A leucine on a helix of the target, a cyanobacterial protein of the TIGR03792 family, lies at the centre of this site, where both chains of an antibody Fv meet it. Every structure shown here, and every gain, loss or lack of change in binding, is a computational estimate rather than a measurement.

Target sequence: MVIEFLRIEVTAQYREQYLQLDREIWTTALAKCPGFISKEVLLNPNKPAEVILIIRWASREEWKSTSCQLLAEVEAQFALATGSIHHQIIESVEYQVIAQ

Starting Fv: VH: QVQLVQSGAEVKKPGASVKVSCKASGYTSTLRNANWMRQAPGQGLEWMGWILSNGDFTKYADKFQGRVTFTLDTSISTAYMELSRLRSDDTAVYYCARFWITKSDFRSYWGQGTLVTVSS VL: DVVMTQSPLSLPVTLGQPASISCRSSQSLLYSDGNSDLHWYLQKPGQSPQLLIYKVSNRASGVPDRFSGSGSGTDFTLKISRVEAEDVGVYYCMQLLLGVFTFGQGTKLEIK

Backbone model:
Amino acid sequence: MVIEFLRIEVTAQYREQYLQLDREIWTTALAKCPGFISKEVLLNPNKPAEVILIIRWASREEWKSTSCQLLAEVEAQFALATGSIHHQIIESVEYQVIAQ
Amino acid sequence: QVQLVQSGAEVKKPGASVKVSCKASGYTSTLRNANWMRQAPGQGLEWMGWILSNGDFTKYADKFQGRVTFTLDTSISTAYMELSRLRSDDTAVYYCARFWITKSDFRSYWGQGTLVTVSS
Amino acid sequence: DVVMTQSPLSLPVTLGQPASISCRSSQSLLYSDGNSDLHWYLQKPGQSPQLLIYKVSNRASGVPDRFSGSGSGTDFTLKISRVEAEDVGVYYCMQLLLGVFTFGQGTKLEIK
Repeated sequence: MVIEFLRIEVTAQYREQYLQLDREIWTTALAKCPGFISKEVLLNPNKPAEVILIIRWASREEWKSTSCQLLAEVEAQFALATGSIHHQIIESVEYQVIAQ
Repeated sequence: QVQLVQSGAEVKKPGASVKVSCKASGYTSTLRNANWMRQAPGQGLEWMGWILSNGDFTKYADKFQGRVTFTLDTSISTAYMELSRLRSDDTAVYYCARFWITKSDFRSYWGQGTLVTVSS
Repeated sequence: DVVMTQSPLSLPVTLGQPASISCRSSQSLLYSDGNSDLHWYLQKPGQSPQLLIYKVSNRASGVPDRFSGSGSGTDFTLKISRVEAEDVGVYYCMQLLLGVFTFGQGTKLEIK
């Protein structure tokens, strides 16, 4: 199991709208990808312009090879829906989950 | 080349419905979004809304909420706009368009337009 | 809702002279990377709209360099350095904010 960690900067006044669009467009699309397990959204109450996404994948191979071919159009659809809202991935990290 | 080809002109009576089709062809074989606009005679362009294929997402401009329905059949690359309870002020040319948007780029592909005339 | 206000609404121009069209948004089109989803279209008589300028200042493919766009925030301008006969038509600004597209009222450019 692999975790995709994303830290996203987003204009604070539009963060709620951004999260609604992210759920409706990205989460919906990811749920159809082979190897997708779950997505969690974390908000730090002291950082109103920040969003953290925790995405769990069954394997790195499924994450990197199979699902990516379908997501280019989802990215374009998300850009259409978000328009002029500033949002940027400022940190992207991969974690391997190991048994304790 | 992307081409959007719309259905032909229609004449309707007040209170009826109209359904306009928009079929994509060219280098993109699948239509995954469609925007709908209209233009009344001698008037400006007006955005009606869009549909996205990845979850049947629709957004309707407030003015048309409750009277317009968008559908998208990706298997035949065809989008549909249905406007109900037609009034004489719905007389317009109706356009479909596909927009492609990235951080730094924007492209648009428009259909030829469909004249809908609403008269008693 | 965002309101886009164009001025002038009618623009008679002498052939070969410059022209300028203003577009004002009721809400700021803010982003940290400096890109606005503010676009300009030309609709020639009897035709579908054609993209001229995208994201404020970028010319679409095949658009002559006599067309330029500028602006930020709420105020945007389209300029034509030397008007030609083929430039006749109605010019629209269009913006995208929060999934909503809005057109300006249009500016009809005519040769006098």

Numbering runs sequentially along each chain, with no antibody scheme, and binder residues are marked heavy or light. The leucine is target L80, initially surrounded by heavy N33, F99 and I101 and light L96 and F101. To one side, CDR-H1 and CDR-H2 cover the helical target residues E24, I25, E73 and Q77. To the other, CDR-L1 and CDR-L3 meet the target loop from G83 to H86. Each candidate is built on and compared with the template, meaning the best design so far.

## Candidate 1: light Y31L

The light Y31L variant is predicted to engage the target less strongly than the template, and is set aside. The CDR-L1 tyrosine rests against target S84. With leucine, the complex has no reliable pose, so the cost belongs to this substitution but its structural cause is unclear.

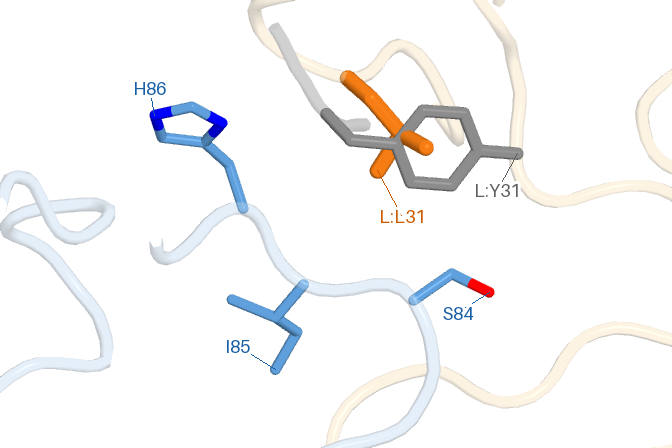
Light Y31L, with the old side chain in gray, the new one in orange and target S84, I85 and H86 in blue. In every panel, a dashed line is a polar contact in that particular model; the discussion ignores those that don't recur across predictions.

## Candidate 2: heavy R98I, light L98D

For heavy R98I with light L98D, the computed result is weaker binding, and neither is kept. Heavy R98 has no consistent target contact, whereas light L98 in CDR-L3 lies against target Y14, Q17 and I85. The variant cannot be placed with confidence. Burying a carboxylate in that partly hydrophobic patch is plausibly costly, though the heavy substitution may also contribute.

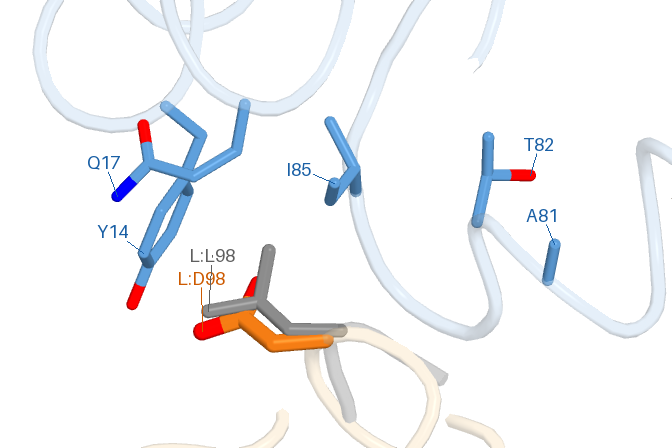
Light L98D, laid onto the earlier design's pose, beside target Y14, Q17 and I85.

## Candidate 3: heavy I101P

Modeling suggests that with heavy I101P the binder retains its affinity, so the template stands. Proline in CDR-H3 covers target A79 and L80 as isoleucine does, apparently supplying enough nonpolar surface. Elsewhere, heavy N33 gains a hydrogen bond to target E73, and light L96 loses its backbone hydrogen bond to target S84.

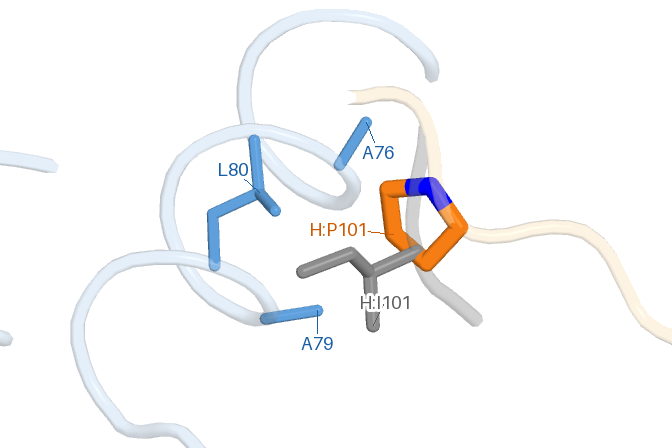
Heavy I101P beside target A76, A79 and L80.

## Candidate 4: light Y31Q, light G99V

With light Y31Q and G99V, the binder is expected to hold the target less strongly, and the pair is dropped. In the template, the tyrosine contacts target S84 and the CDR-L3 glycine forms a backbone-to-backbone hydrogen bond with target A81. A branched valine could hinder that close approach, but there is no dependable pose, and the two effects cannot be separated.

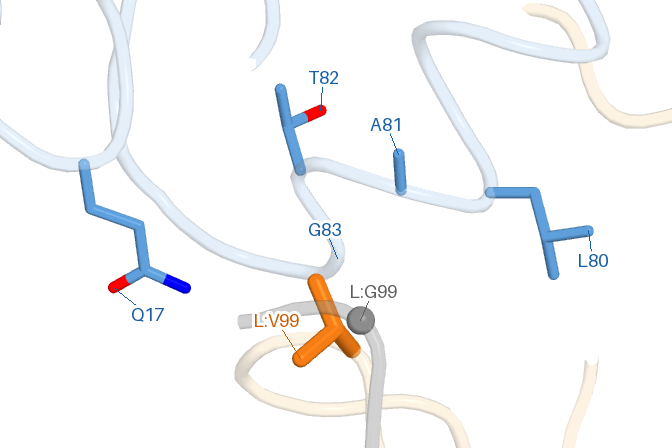
Light G99V near target Q17, L80, A81 and T82.

## Candidate 5: light L30S

The calculation for light L30S gives weaker binding, so leucine stays. This CDR-L1 residue only grazes target S84, and the variant yields no trustworthy pose. So small a contact does not explain the loss; the leucine may help to shape its own loop.

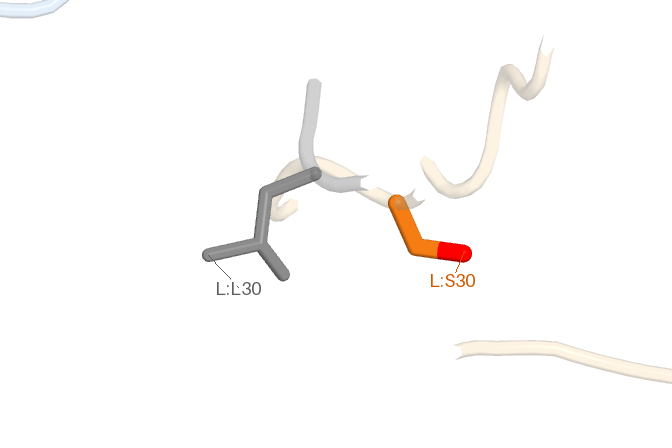
Light L30S, with no target residue close enough to be drawn.

## Candidate 6: heavy F57L, light Y31R

Upon heavy F57L and light Y31R, the modelled binder gains affinity and becomes the template. The CDR-H2 leucine keeps the phenylalanine's contacts with target E24 and I25, and arginine takes over the contact with target S84. Heavy W100 now settles against target A72 and E73, while light D37 loses a hydrogen bond to target S84 and light L98 leaves target Q17. A small shift of the Fv may underlie the gain, which neither substitution can claim alone.

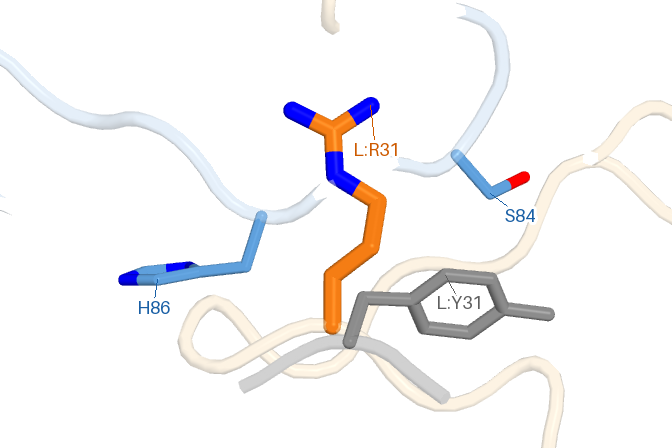
Light Y31R beside target S84 and H86.

## Candidate 7: heavy N54V

The heavy N54V variant is predicted to engage the target more strongly, and is carried forward. The CDR-H2 asparagine donates a hydrogen bond to the backbone of target I25. Valine instead nestles against target I25, T28 and Q77, with a backbone hydrogen bond to the glutamine. A backbone bond to target Q77 also appears at heavy S53 and disappears at heavy R32, and heavy N33 picks up contact with target L80. A compact nonpolar group seems to suit this spot between helices better than an amide.

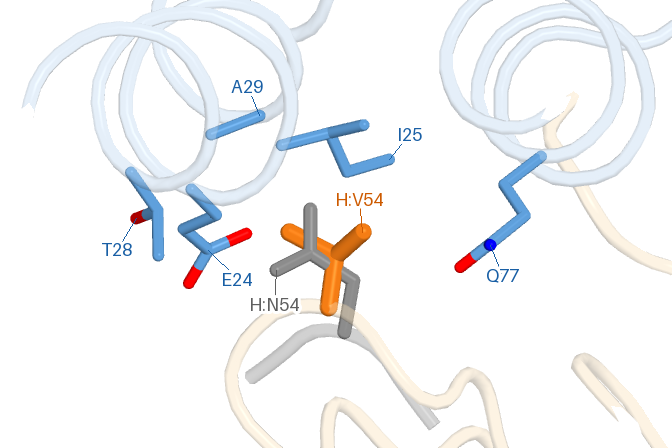
Heavy N54V among target I25, T28 and Q77.

## Candidate 8: light R31Y, light F101L

Light R31Y with F101L is computed to give tighter binding, and both enter the template. Where arginine leans on target S84, the restored tyrosine only brushes target Y14, S84 and H86 in this model. In CDR-L3, leucine scarcely reaches target L80, which phenylalanine contacts fully. These lighter contacts do not account for the gain.

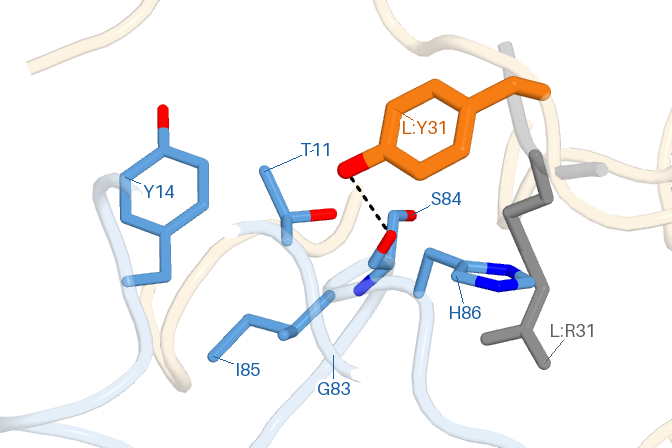
Light R31Y near target Y14, S84 and H86.

## Candidate 9: heavy R32I

Modeling suggests that heavy R32I raises affinity, and this variant becomes the template. The CDR-H1 arginine lies against target E73, while isoleucine contacts both target E73 and Q77, a helical turn apart. Glutamate and glutamine have nonpolar stems beneath their polar tips, and a short hydrophobic side chain may cover these better than a flexible, charged one.

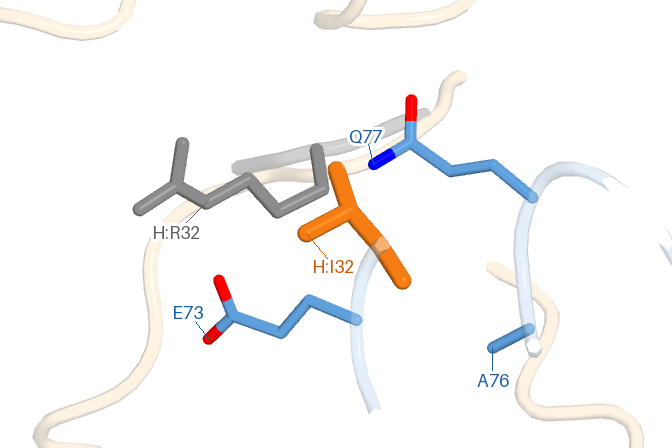
Heavy R32I beside target E73, A76 and Q77.

## Candidate 10: heavy S53T, light L97H

Carrying heavy S53T and light L97H, the binder is expected to engage the target about as strongly as the template, which is retained. Threonine keeps a hydroxyl and serine's hydrogen bonds to target Q77. Histidine only skims target Y14 and S84, where leucine sits against the serine. Heavy K103 gains a hydrogen bond to the backbone of target H87, and light L98 loses its backbone bond with target T82, changes that may offset each other.

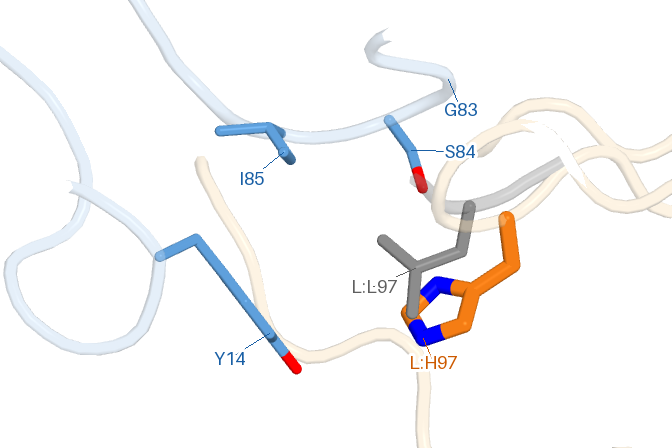
Light L97H near target Y14, G83, S84 and I85.

## Candidate 11: heavy S29R

Computed binding for heavy S29R is essentially unaltered, and serine stays. The CDR-H1 serine is at the very edge of contact with target E73, and arginine finds no lasting partner. Placing a positive charge near an acid does not ensure that they pair.

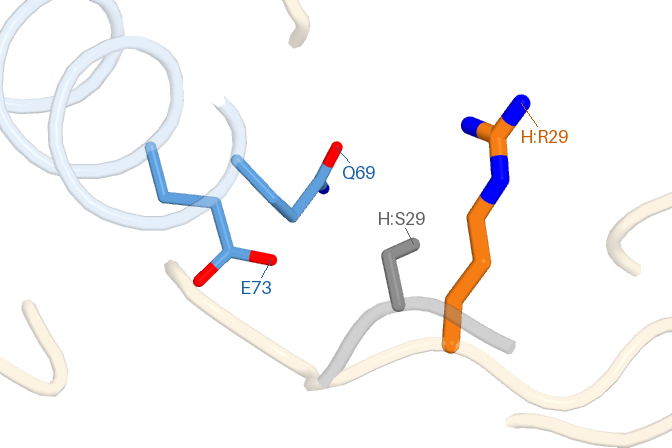
Heavy S29R near target Q69 and E73.

## Candidate 12: heavy V54W, light Y31E

With heavy V54W and light Y31E, the binder suffers a large loss of predicted affinity, and both are discarded. Tryptophan keeps the backbone bond to target Q77 but gives up valine's packing against target I25 and Q77, lying along target T28, A29 and K32. Light Y31, which in the current template hydrogen-bonds to the backbone of target S84 and covers target S84 to H86, becomes a glutamate with no stable contact. Both flanks are disturbed, so either substitution or their combination could be responsible.

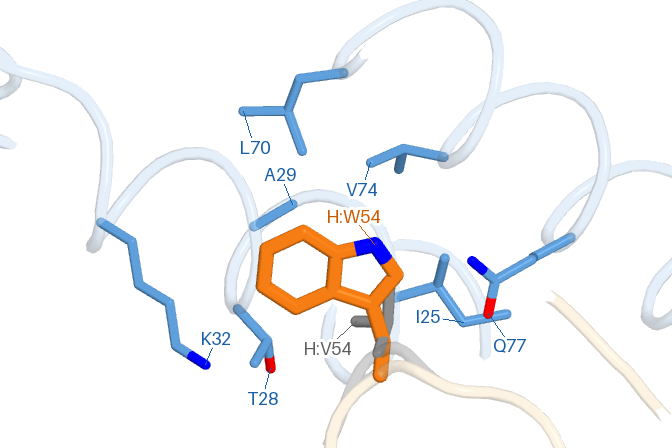
Heavy V54W among target I25, T28, A29, K32 and Q77.

## Candidate 13: heavy T30R

The heavy T30R variant is modelled as binding about as strongly as the template, and is not adopted. Threonine hardly meets target E73, whereas arginine lies against it and forms a salt bridge. The cost of shedding water and ordering a long side chain may cancel the attraction.

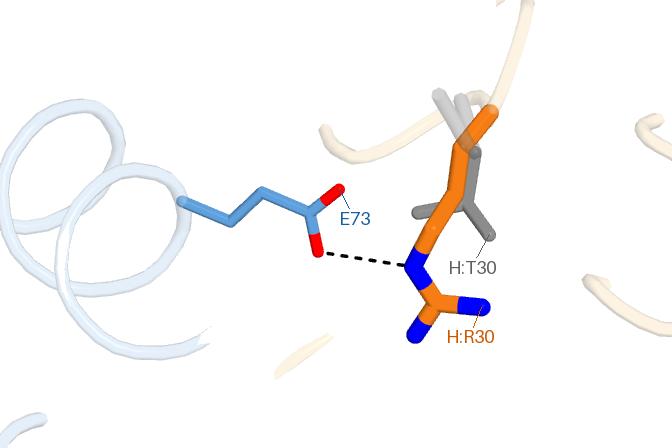
Heavy T30R beside target E73.

## Candidate 14: light G99M

For light G99M, the computed binding is far weaker, so glycine remains. Methionine contacts target L21 and A81, but the backbone hydrogen bond with target A81 is gone. Across the interface, heavy I32 loses target E73 and Q77, and heavy V54 loses its packing against target Q77. Heavy L31 now meets target L70 and E73, and heavy N33 meets target Q77. The added side chain probably acts as a wedge that shifts the whole Fv.

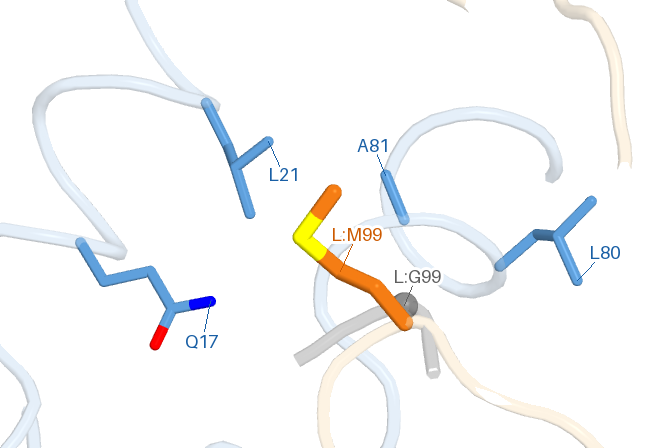
Light G99M among target Q17, L21, L80 and A81.

## Candidate 15: light L98F

Modeling indicates that the binder keeps its affinity upon light L98F, leaving the template unchanged. Phenylalanine preserves leucine's contacts with target Y14, Q17 and I85 and its backbone bond with target T82, and also reaches target L21. The patch appears to accept a larger hydrophobic group without rewarding it.

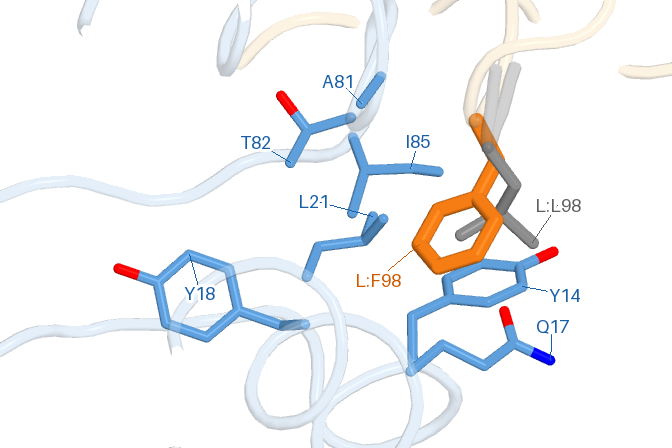
Light L98F among target Y14, Q17, L21 and I85.

## Candidate 16: light Y31E, light L101F

The variant with light Y31E and L101F is predicted to engage the target about as strongly as the template, and is not taken forward. Glutamate touches only target H86, forgoing the tyrosine's hold on target S84 and I85. Meanwhile, light F101 and heavy F99 both close onto target L80, which might compensate. Glutamate at light 31 is therefore tolerable here, casting more suspicion on the tryptophan in candidate 12.

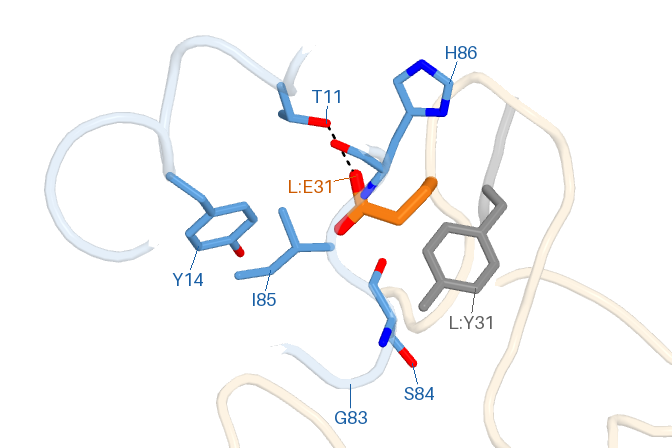
Light Y31E near target S84, I85 and H86.

## Candidate 17: heavy G55K, light D37T

Heavy G55K with light D37T leaves computed binding about the same, and neither is kept. The CDR-H2 glycine is just within reach of target T28; lysine rests on that residue and forms a salt bridge with target E24. In CDR-L1, threonine packs against and hydrogen-bonds to target S84, replacing the backbone hydrogen bond seen with aspartate. Light L98 loses its backbone bond with target T82, which may balance the additions.

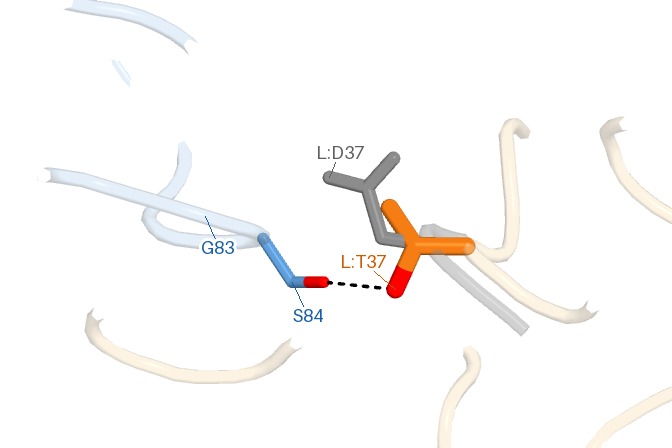
Light D37T beside target G83 and S84.

## The resulting design

Candidate 9 is the best overall, with predicted binding far better than the start and a confidently modelled interface. It carries heavy R32I, N54V and F57L and light F101L, with light 31 back at tyrosine.

Final Fv: VH: QVQLVQSGAEVKKPGASVKVSCKASGYTSTLINANWMRQAPGQGLEWMGWILSVGDLTKYADKFQGRVTFTLDTSISTAYMELSRLRSDDTAVYYCARFWITKSDFRSYWGQGTLVTVSS VL: DVVMTQSPLSLPVTLGQPASISCRSSQSLLYSDGNSDLHWYLQKPGQSPQLLIYKVSNRASGVPDRFSGSGSGTDFTLKISRVEAEDVGVYYCMQLLLGVLTFGQGTKLEIK

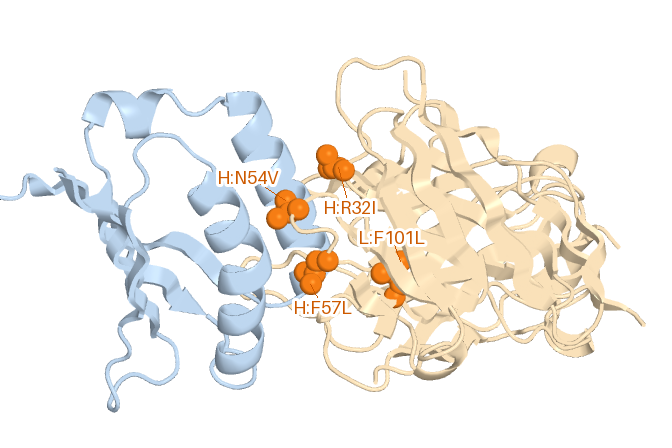
The whole final complex, with the target in pale blue, the binder in pale orange and the side chains that differ from the start as orange spheres.

## What this target wants

The predictions favor a largely nonpolar collar around target L80, supplied by heavy W50 and I101 and light L96 alongside heavy N33. On the neighbouring helices they favor compact aliphatic side chains. Isoleucine at heavy 32 and valine at heavy 54 each help on their own, while the leucines at heavy 57 and light 101 are supported only as members of pairs. A hydroxyl at heavy 53 serves target Q77, and heavy W100 covers target A72, E73 and A76.

On the light side, the models prefer glycine at 99 for the backbone approach to target A81, leucine or phenylalanine at 98, and leucine over serine at 30. Tyrosine at light 31 spans target S84 to H86; leucine there fares worse, though charged residues are tolerated in some pairings.

The predictions argue most clearly against bulk at light 99 and, on evidence from paired substitutions only, against tryptophan at heavy 54 and aspartate at light 98. Candidates that add salt bridges to target E24 or E73 show no computed gain, so close nonpolar fit and room for the backbone deserve priority over added charge.